# Tuning a nanobody against a PIN domain protein

The target is a PIN domain-containing protein from Streptosporangiaceae: MTLPPLILDTGILTELGRGDLNLMEMIARWDEQGQPMVISAVAIAAASRDYGSKDSADLLLGITTMDQITVAGLREAEHGVVLASALNQTGLDWGDAHVAALADTSVCPILTLDGSQWTQAARAFDEPLHIIEIADPPDH

The starting nanobody, numbered sequentially along its chain: QVQLQESGGGLVQPGGSLRLSCAASGSISGFLFMGWYRQPPGKQREWVATIFRNGIIAYADSVKGRFAISRDNAKNTVYLQMNDLKPEDTAVYYCNAKDNLDASWGQGTQVTVSS

In silico complex, binder last:
């Protein structure tokens, strides 16, 4: 059975590289269960700028090699134009603007730790983006 | 809750080797991942290496090519083989595991690299 892909936003990537054990468990379990996941290469760059440590980026890069994770880059010239449009429409930083562009193009939901940051941006497109917020357990 | 205990630390000269062990009080075959962290004197704890049950291994750039993480499910133990040790590797080393809502951490083992 093939599950629809989930696109991870920049906030999730930031916490994965910081070693959030609950998120690492969730991602690893989804990978074993065959849940497809998409990560924006631009969002990796955005999260990596926030770490202040090269080691956090290395952890994130290791996680992205999981079988069910696809890293989506800017491989064609059109991808750059679509990203620019998403930047203009949403006002988001580059990482989440690319996440928005991927979600709009693929009609796949965006996974986030903070749905409030998507409230306005998700409505910037002709078809509203589908946002799935996950909450951390009280005792991670 | 599974308990973890590190061992194998000690004093070693630069260029030397040590093998750290992290023994679990129960089966480790169900852990989705296990990892090593270290806390250098006067600094924050930093990540060193993680091994996932699916076979993926990630290393901090500062230890790539010198350290190797491995697991032995029959012995319920995770290892960190540390080669070509440098004074910068001086730290208390901790292991962890996660397979439920709570993470498990060991008490730490001291590694000192000095000439």
């Amino acid at each position: 059975m093939t599950l629809p892909p989930l696109i991870l936003d920049t906030g999730i990537l930031t916490e994965l590289g910081r070693g959030d054990l609950n998120l690492m468990e969730m991602i690893a379990r989804w990978d074993e269960q065959g849940q497809p996941m998409v990560i924006s290469a631009v969002a990796i760059a955005a999260a990596s700028r926030d770490y202040g440590s090269k080691d956090s980026a290395d952890l994130l890069l290791g996680i992205t090699t999981m079988d069910q994770i696809t890293v989506a880059g800017l491989r064609e010239a059109e991808h750059g134009v679509v990203l620019a449009s998403a930047l203009n429409q949403t006002g988001l930083d580059w990482g989440d603007a690319h996440v928005a562009a991927l979600a709009d193009t693929s009609v796949c939901p965006i996974l986030t730790l903070d749905g409030s940051q998507w409230t306005q941006a998700a409505r910037a497109f002709d078809e509203p983006l589908h946002i799935i917020e996950i909450a951390d357990p009280p005792d991670h | 809750q599974v308990q973890l205990q590190e061992s194998g630390g000690g004093l070693v000269q630069p260029g030397g080797s040590l093998r750290l062990s992290c023994a679990a009080s129960g089966s480790i075959s169900g852990f989705l991942f296990m990892g090593w962290y270290r806390q250098p004197p006067g600094k924050q704890r930093e990540w060193v290496a993680t091994i996932f049950r699916n076979g993926i291994i990630a290393y901090a750039d500062s230890v790539k090519g010198r350290f190797a993480i491995s697991r032995d499910n029959a012995k319920n133990t995770v290892y960190l083989q540390m080669n070509d040790l440098k004074p910068e590797d001086t730290a208390v080393y901790y292991c962890n595991a996660k397979d439920n809502l709570d993470a498990s951490w060991g008490q730490g083992t001291q590694v000192t690299v000095s000439s």

Every structure and binding effect here is a computational prediction, with no experimental measurement behind it.

## 1. Positions 52, 56 and 100

F52→Y, I56→T and N100→T together: good idea or bad idea? Bad idea; predicted binding drops sharply. In the starting design, CDR2's F52 rests against target M24, A28 and M66, its neighbor I56 also touches M66, and CDR3's N100 grazes target E25. The mutant has no reliable pose. Hydroxyl groups may suit that greasy patch poorly, but no single mutation can be blamed.

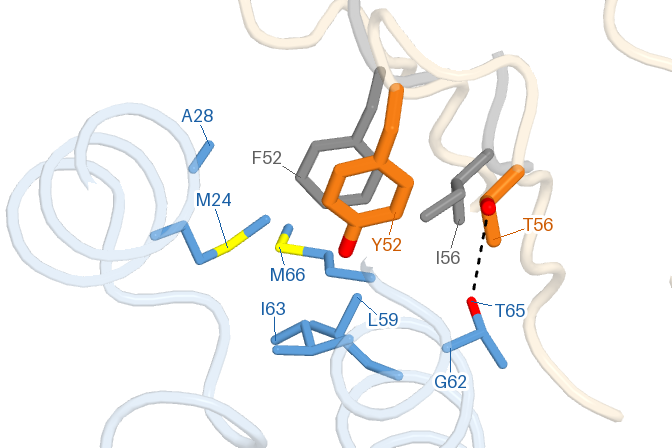
F52→Y and I56→T near target M24, A28 and M66, with old side chains gray, new ones orange and target residues blue. In every panel, a dashed line is a polar contact in that particular model; some don't hold up in repeat predictions, and the text doesn't count them.

## 2. Position 101

Would skipping L101→K mean missing a better binder? No, predicted binding declines steeply. This CDR3 leucine only brushes target H140, yet with lysine the nanobody finds no convincing placement. So faint a contact doesn't explain the loss.

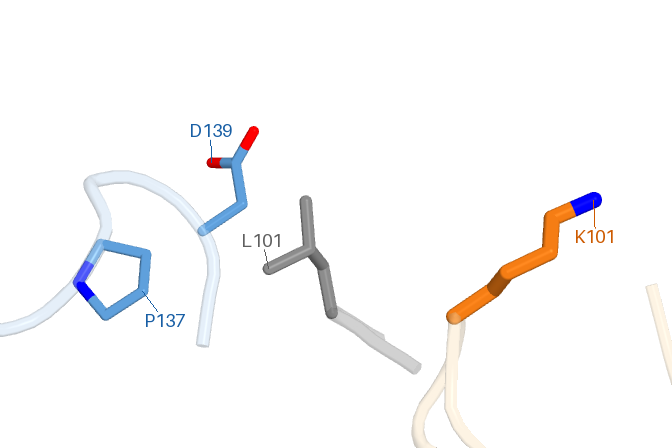
L101→K overlaid on the earlier pose, near target P137 and D139.

## 3. Positions 32, 53 and 101

Is combining L32→V, R53→K and L101→V deleterious? Yes, severely so in the prediction, which leaves the pose uncertain. CDR1's L32 lies against target A28, R29 and E32, CDR2's R53 forms a salt bridge with that same E32, and L101 is peripheral. Each replacement is shorter, so lost reach is a possible cause.

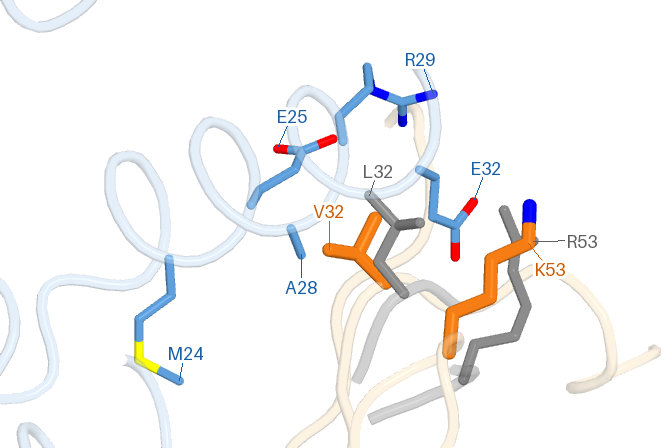
L32→V and R53→K overlaid on the earlier pose, near target A28, R29 and E32.

## 4. Positions 32, 56 and 103

How do L32→K, I56→Y and A103→S change affinity? They probably raise it, and this design becomes the running best.

The nanobody shifts on the target. Its K32 keeps leucine's contacts with target A28 and E32 and adds a salt bridge to D31. Its Y56 leaves target M66 to lie against L61 and G62, hydrogen bonding to the backbone of D58. In CDR3, where alanine skimmed target L21 and H140, S103 hydrogen bonds to E25.

Elsewhere, the binder's T50 and F52 reach target L59, while F52 loses M66 and R53 loses its salt bridge to E32. The new polar groups seem well matched to this acidic surface, though the three mutations share the credit.

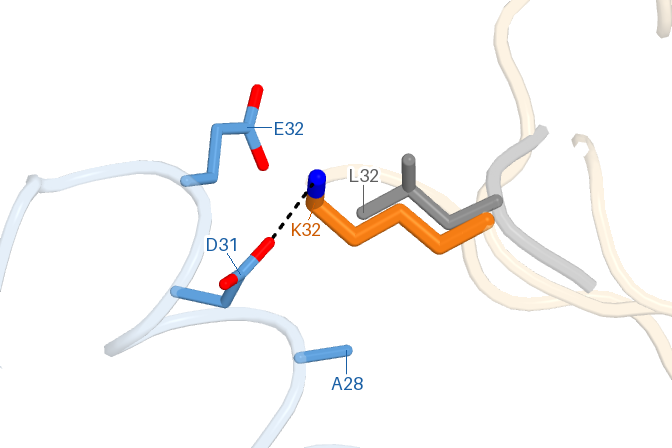
L32→K near target A28, D31 and E32, with the old binder overlaid on the new pose.

## 5. Position 52

Is F52→D a good idea or a bad one? A bad one; modelled binding falls far below the running best, with no dependable pose. The binder's F52 now covers L59, G62 and I63 on a target helix. Aspartate removes the ring and would put a charge against nonpolar surface, which is likely costly.

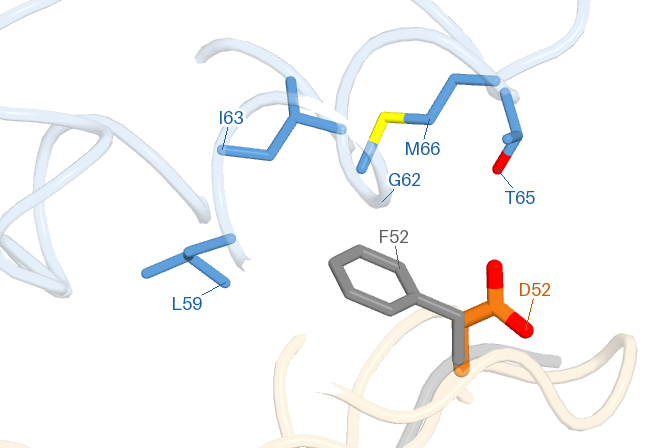
F52→D overlaid on the earlier pose, near target L59, G62 and I63.

## 6. Position 58

If we pass over A58→N, do we miss a better binder? No, it is predicted to bind much worse, and its placement is unresolved. CDR2's A58 nestles against target D58 and L59. Asparagine is larger and more polar, and may not fit a spot that suits a methyl group.

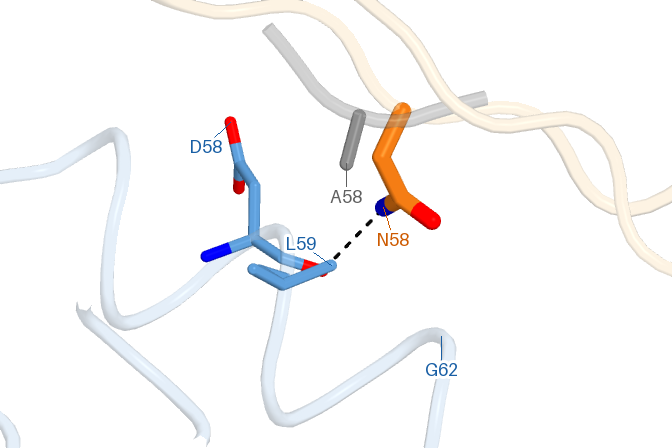
A58→N beside target D58, L59 and G62.

## 7. Position 56

Does Y56→N harm binding? Yes, the computed loss is large, and no clear pose emerges. The binder's tyrosine spreads over target L61 and G62 while hydrogen bonding to the D58 backbone. Asparagine can also hydrogen bond, but presumably lacks the reach and broad face to do both jobs.

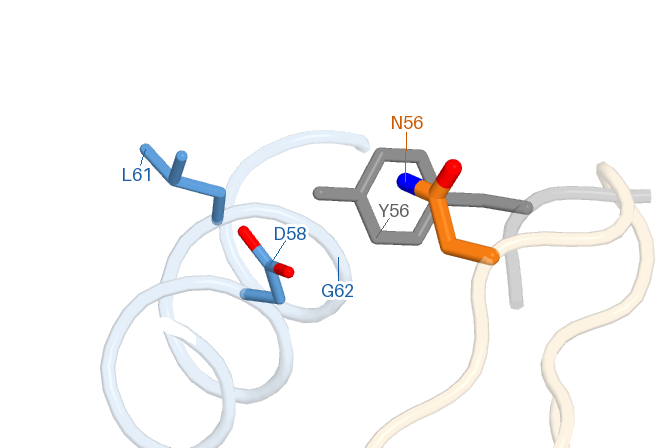
Y56→N beside target D58, L61 and G62.

## 8. Positions 50, 52 and 56

What do T50→A, F52→L and Y56→R do to affinity? They probably lower it a great deal, and the complex has no trustworthy arrangement. All three CDR2 residues face one target helix: T50 touches L59, F52 covers L59, G62 and I63, and Y56 meets L61 and G62. Losing both rings while trimming the threonine plausibly removes too much contact.

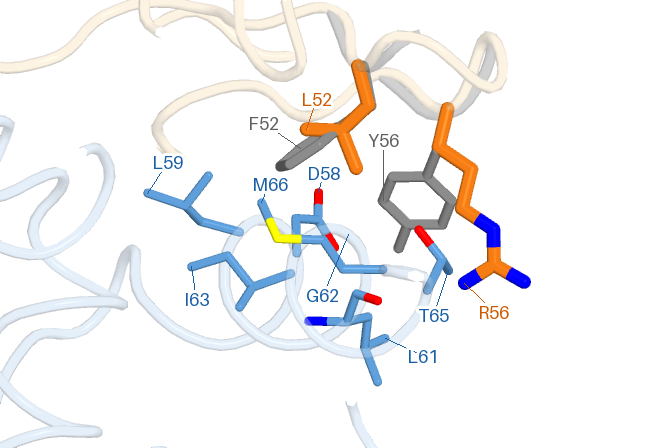
F52→L and Y56→R overlaid on the earlier pose, near target L59, L61, G62 and I63.

## 9. Positions 96 and 102

N96→R with D102→Y: good idea or bad? Bad; expected binding plunges and the pose becomes uncertain. In CDR3, N96 sits against target L21, and D102 lightly touches target R29. Arginine might crowd the leucine, and tyrosine gives up a negative charge near R29, but their effects can't be separated.

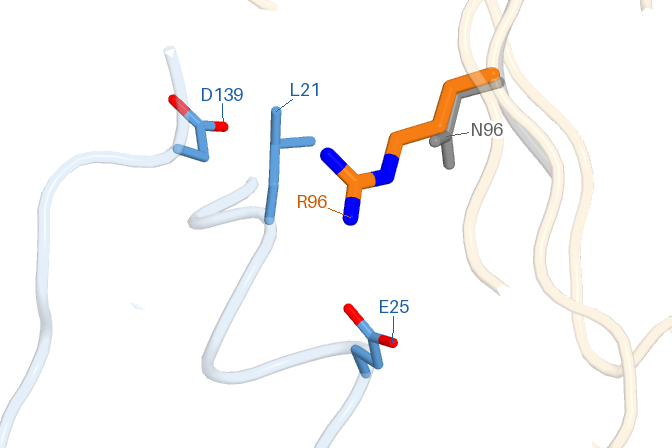
N96→R near target L21, E25 and D139.

## 10. Position 33

Would leaving out F33→P cost us a better binder? No, predicted binding is far weaker, without a credible pose. CDR1's F33 leans on target L21, M24 and E25. Proline takes away the aromatic surface and restricts the backbone, and either could unseat the loop.

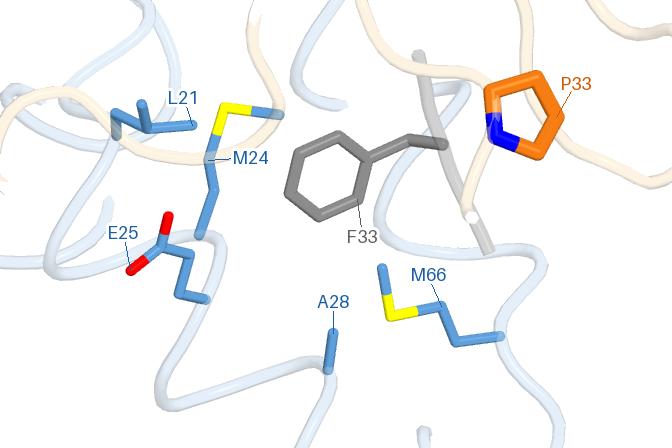
F33→P overlaid on the earlier pose, near target L21, M24 and E25.

## 11. Positions 33, 56 and 103

Are F33→R, Y56→R and S103→K deleterious together? Yes, the model has them binding much worse and cannot settle on a placement. They replace the rings lying against target M24 and L61, along with the serine that hydrogen bonds to target E25. Positive charge looks attractive for an acidic target, but here it apparently cannot make up for those contacts.

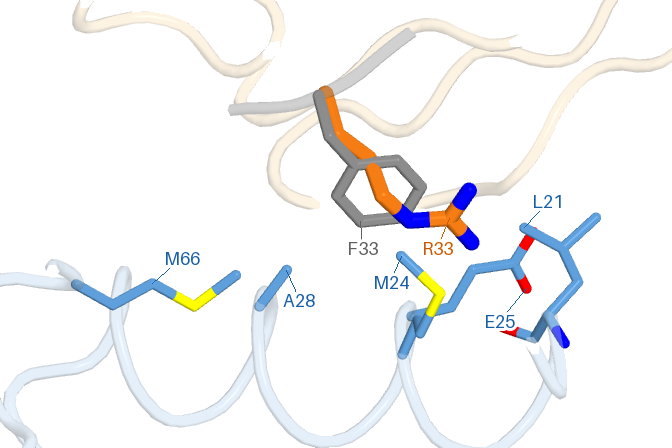
F33→R overlaid on the earlier pose, near target L21, M24 and E25.

## 12. Positions 98 and 101

How does pairing K98→Q with L101→K affect affinity? It probably raises it, so both mutations join the running best.

CDR3's K98 lay against target E25 and A28, close to the like charge of R29. Glutamine keeps both contacts without that repulsion. The binder's K101 retains leucine's backbone hydrogen bond to target R29. Meanwhile, its N100 gains contact with target E32, and its F33 and N96 let go of target L21.

Relieving the repulsion is a plausible explanation, though K98→Q is never tried alone. L101→K fared badly in design 2, so its effect seems to depend on the surrounding sequence and pose.

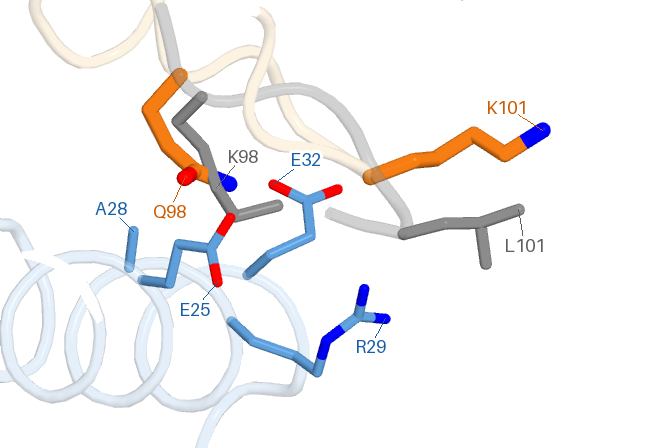
K98→Q and L101→K near target E25, A28, R29 and E32.

## 13. Position 100

Is N100→G a good idea or a bad idea? A good one; predicted affinity rises substantially, making this the running best. The binder's asparagine pressed against target E32, whereas glycine only skims A28, R29 and E32.

The added contacts are elsewhere: the binder's K32 now lies against target D31 and M66, and F52 regains M66, although Q98 loses A28. Glycine's small size and flexibility may let CDR3 make room for the other loops to settle.

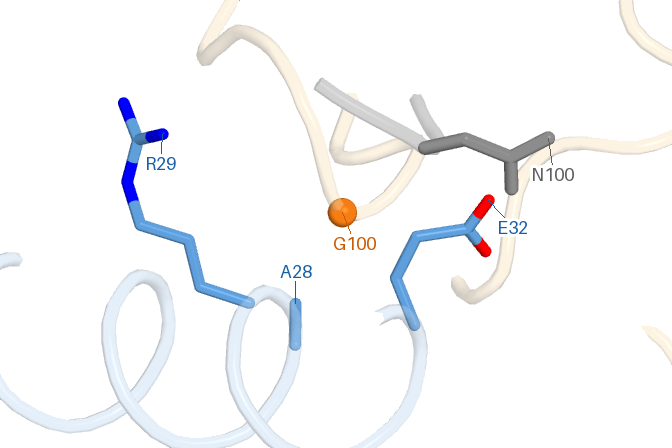
N100→G near target A28, R29 and E32.

## 14. Positions 52 and 101

Would dropping the pair F52→L and K101→W mean missing a better binder? No, computed binding collapses and the pose is unreliable. The binder's F52 spans target L59, G62, I63 and M66, a patch leucine may underfill. Its K101 touches target E32 and hydrogen bonds to R29 through the backbone, and tryptophan would bring bulk and no charge there. Either mutation could be responsible.

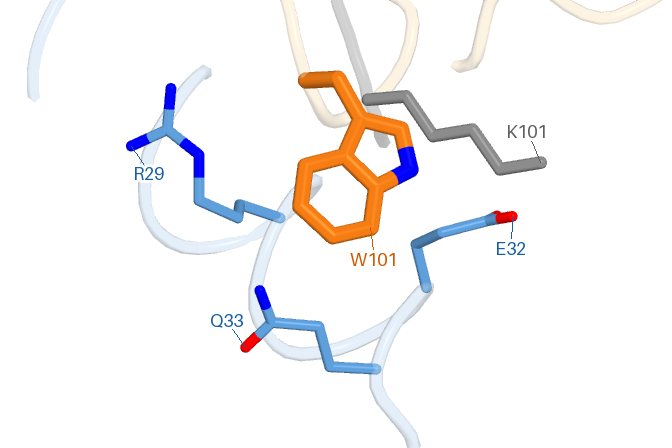
K101→W near target R29, E32 and Q33.

## 15. Positions 56 and 58

Is Y56→R plus A58→P detrimental? Yes, predicted binding is weaker, though the design keeps a defined pose. The binder's R56 still touches target L61 but loses tyrosine's contact with G62, while P58 retains alanine's contacts with target D58 and L59.

The binder's Q98 recovers target A28, but CDR2 loosens: T50 leaves target L59, F52 leaves M66, and R53 loses a salt bridge to D67. The lost ring or a stiffer backbone could be the cause.

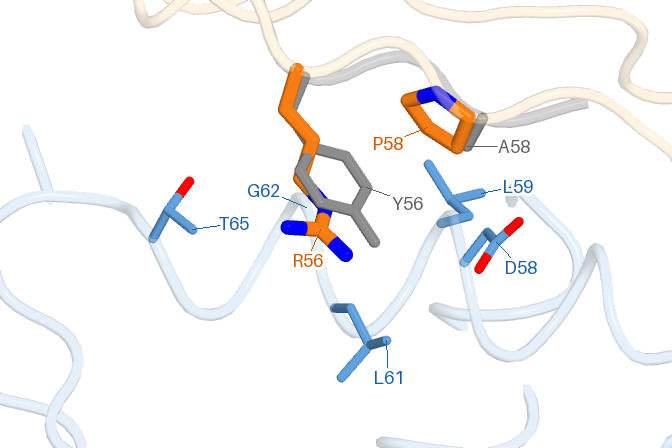
Y56→R and A58→P beside target D58, L59, L61 and G62.

## 16. Position 100

How does G100→L change affinity? It probably lowers it sharply. Where glycine grazed the target helix, leucine presses against E32, and the binder's K101 loses its own contact with that residue. A hydrogen bond from the binder's S103 to target E25 doesn't compensate. As with asparagine, a side chain here seems to get in the way.

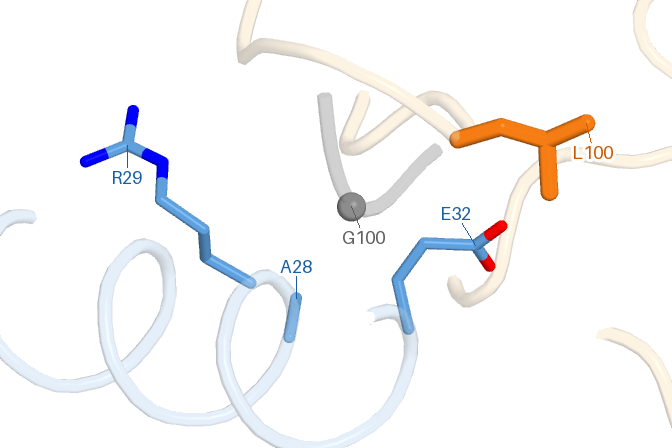
G100→L near target A28, R29 and E32.

## What this target wants

The best overall is design 13, predicted to bind far better than the start, with a confidently modelled interface. It carries L32→K, I56→Y, K98→Q, N100→G, L101→K and A103→S.

Its sequence is: QVQLQESGGGLVQPGGSLRLSCAASGSISGFKFMGWYRQPPGKQREWVATIFRNGYIAYADSVKGRFAISRDNAKNTVYLQMNDLKPEDTAVYYCNAQDGKDSSWGQGTQVTVSS

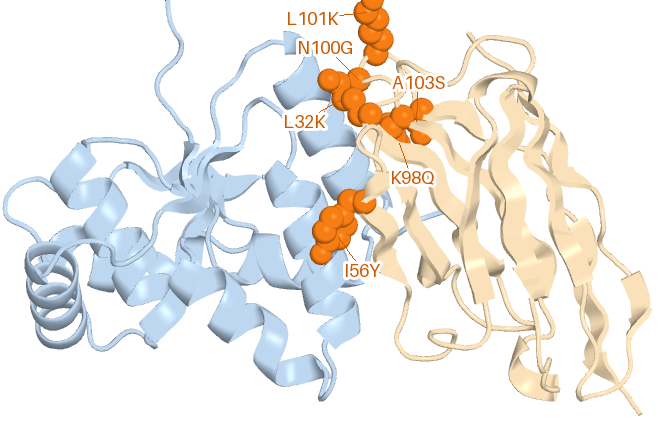
The final complex, with the target pale blue, the binder pale orange and side chains that differ from the start as orange spheres.

The predictions favor aromatic residues over the target's nonpolar patches: binder F33 on M24, A28 and M66; F52 on L59, G62, I63 and M66; and Y56 on L61 and G62. Beside target D58 and L59, they favor a small alanine at binder position 58. The unmutated framework contributes too, with Y37, W47 and W105 covering the target around G19 and L21.

Positive charge is favored where it has a partner: binder K32 with target D31 and E32, R53 with D67, K64 with D58, and R45 with D139. In CDR3, the preferred combination is neutral Q98 and S103 against target E25, glycine at 100, and K101 by target R29 and E32, though only the glycine's benefit is isolated.

The predictions argue against replacing the three CDR rings, adding bulk at binder positions 58 or 100 and, more tentatively, placing a positive side chain at 98, next to target R29.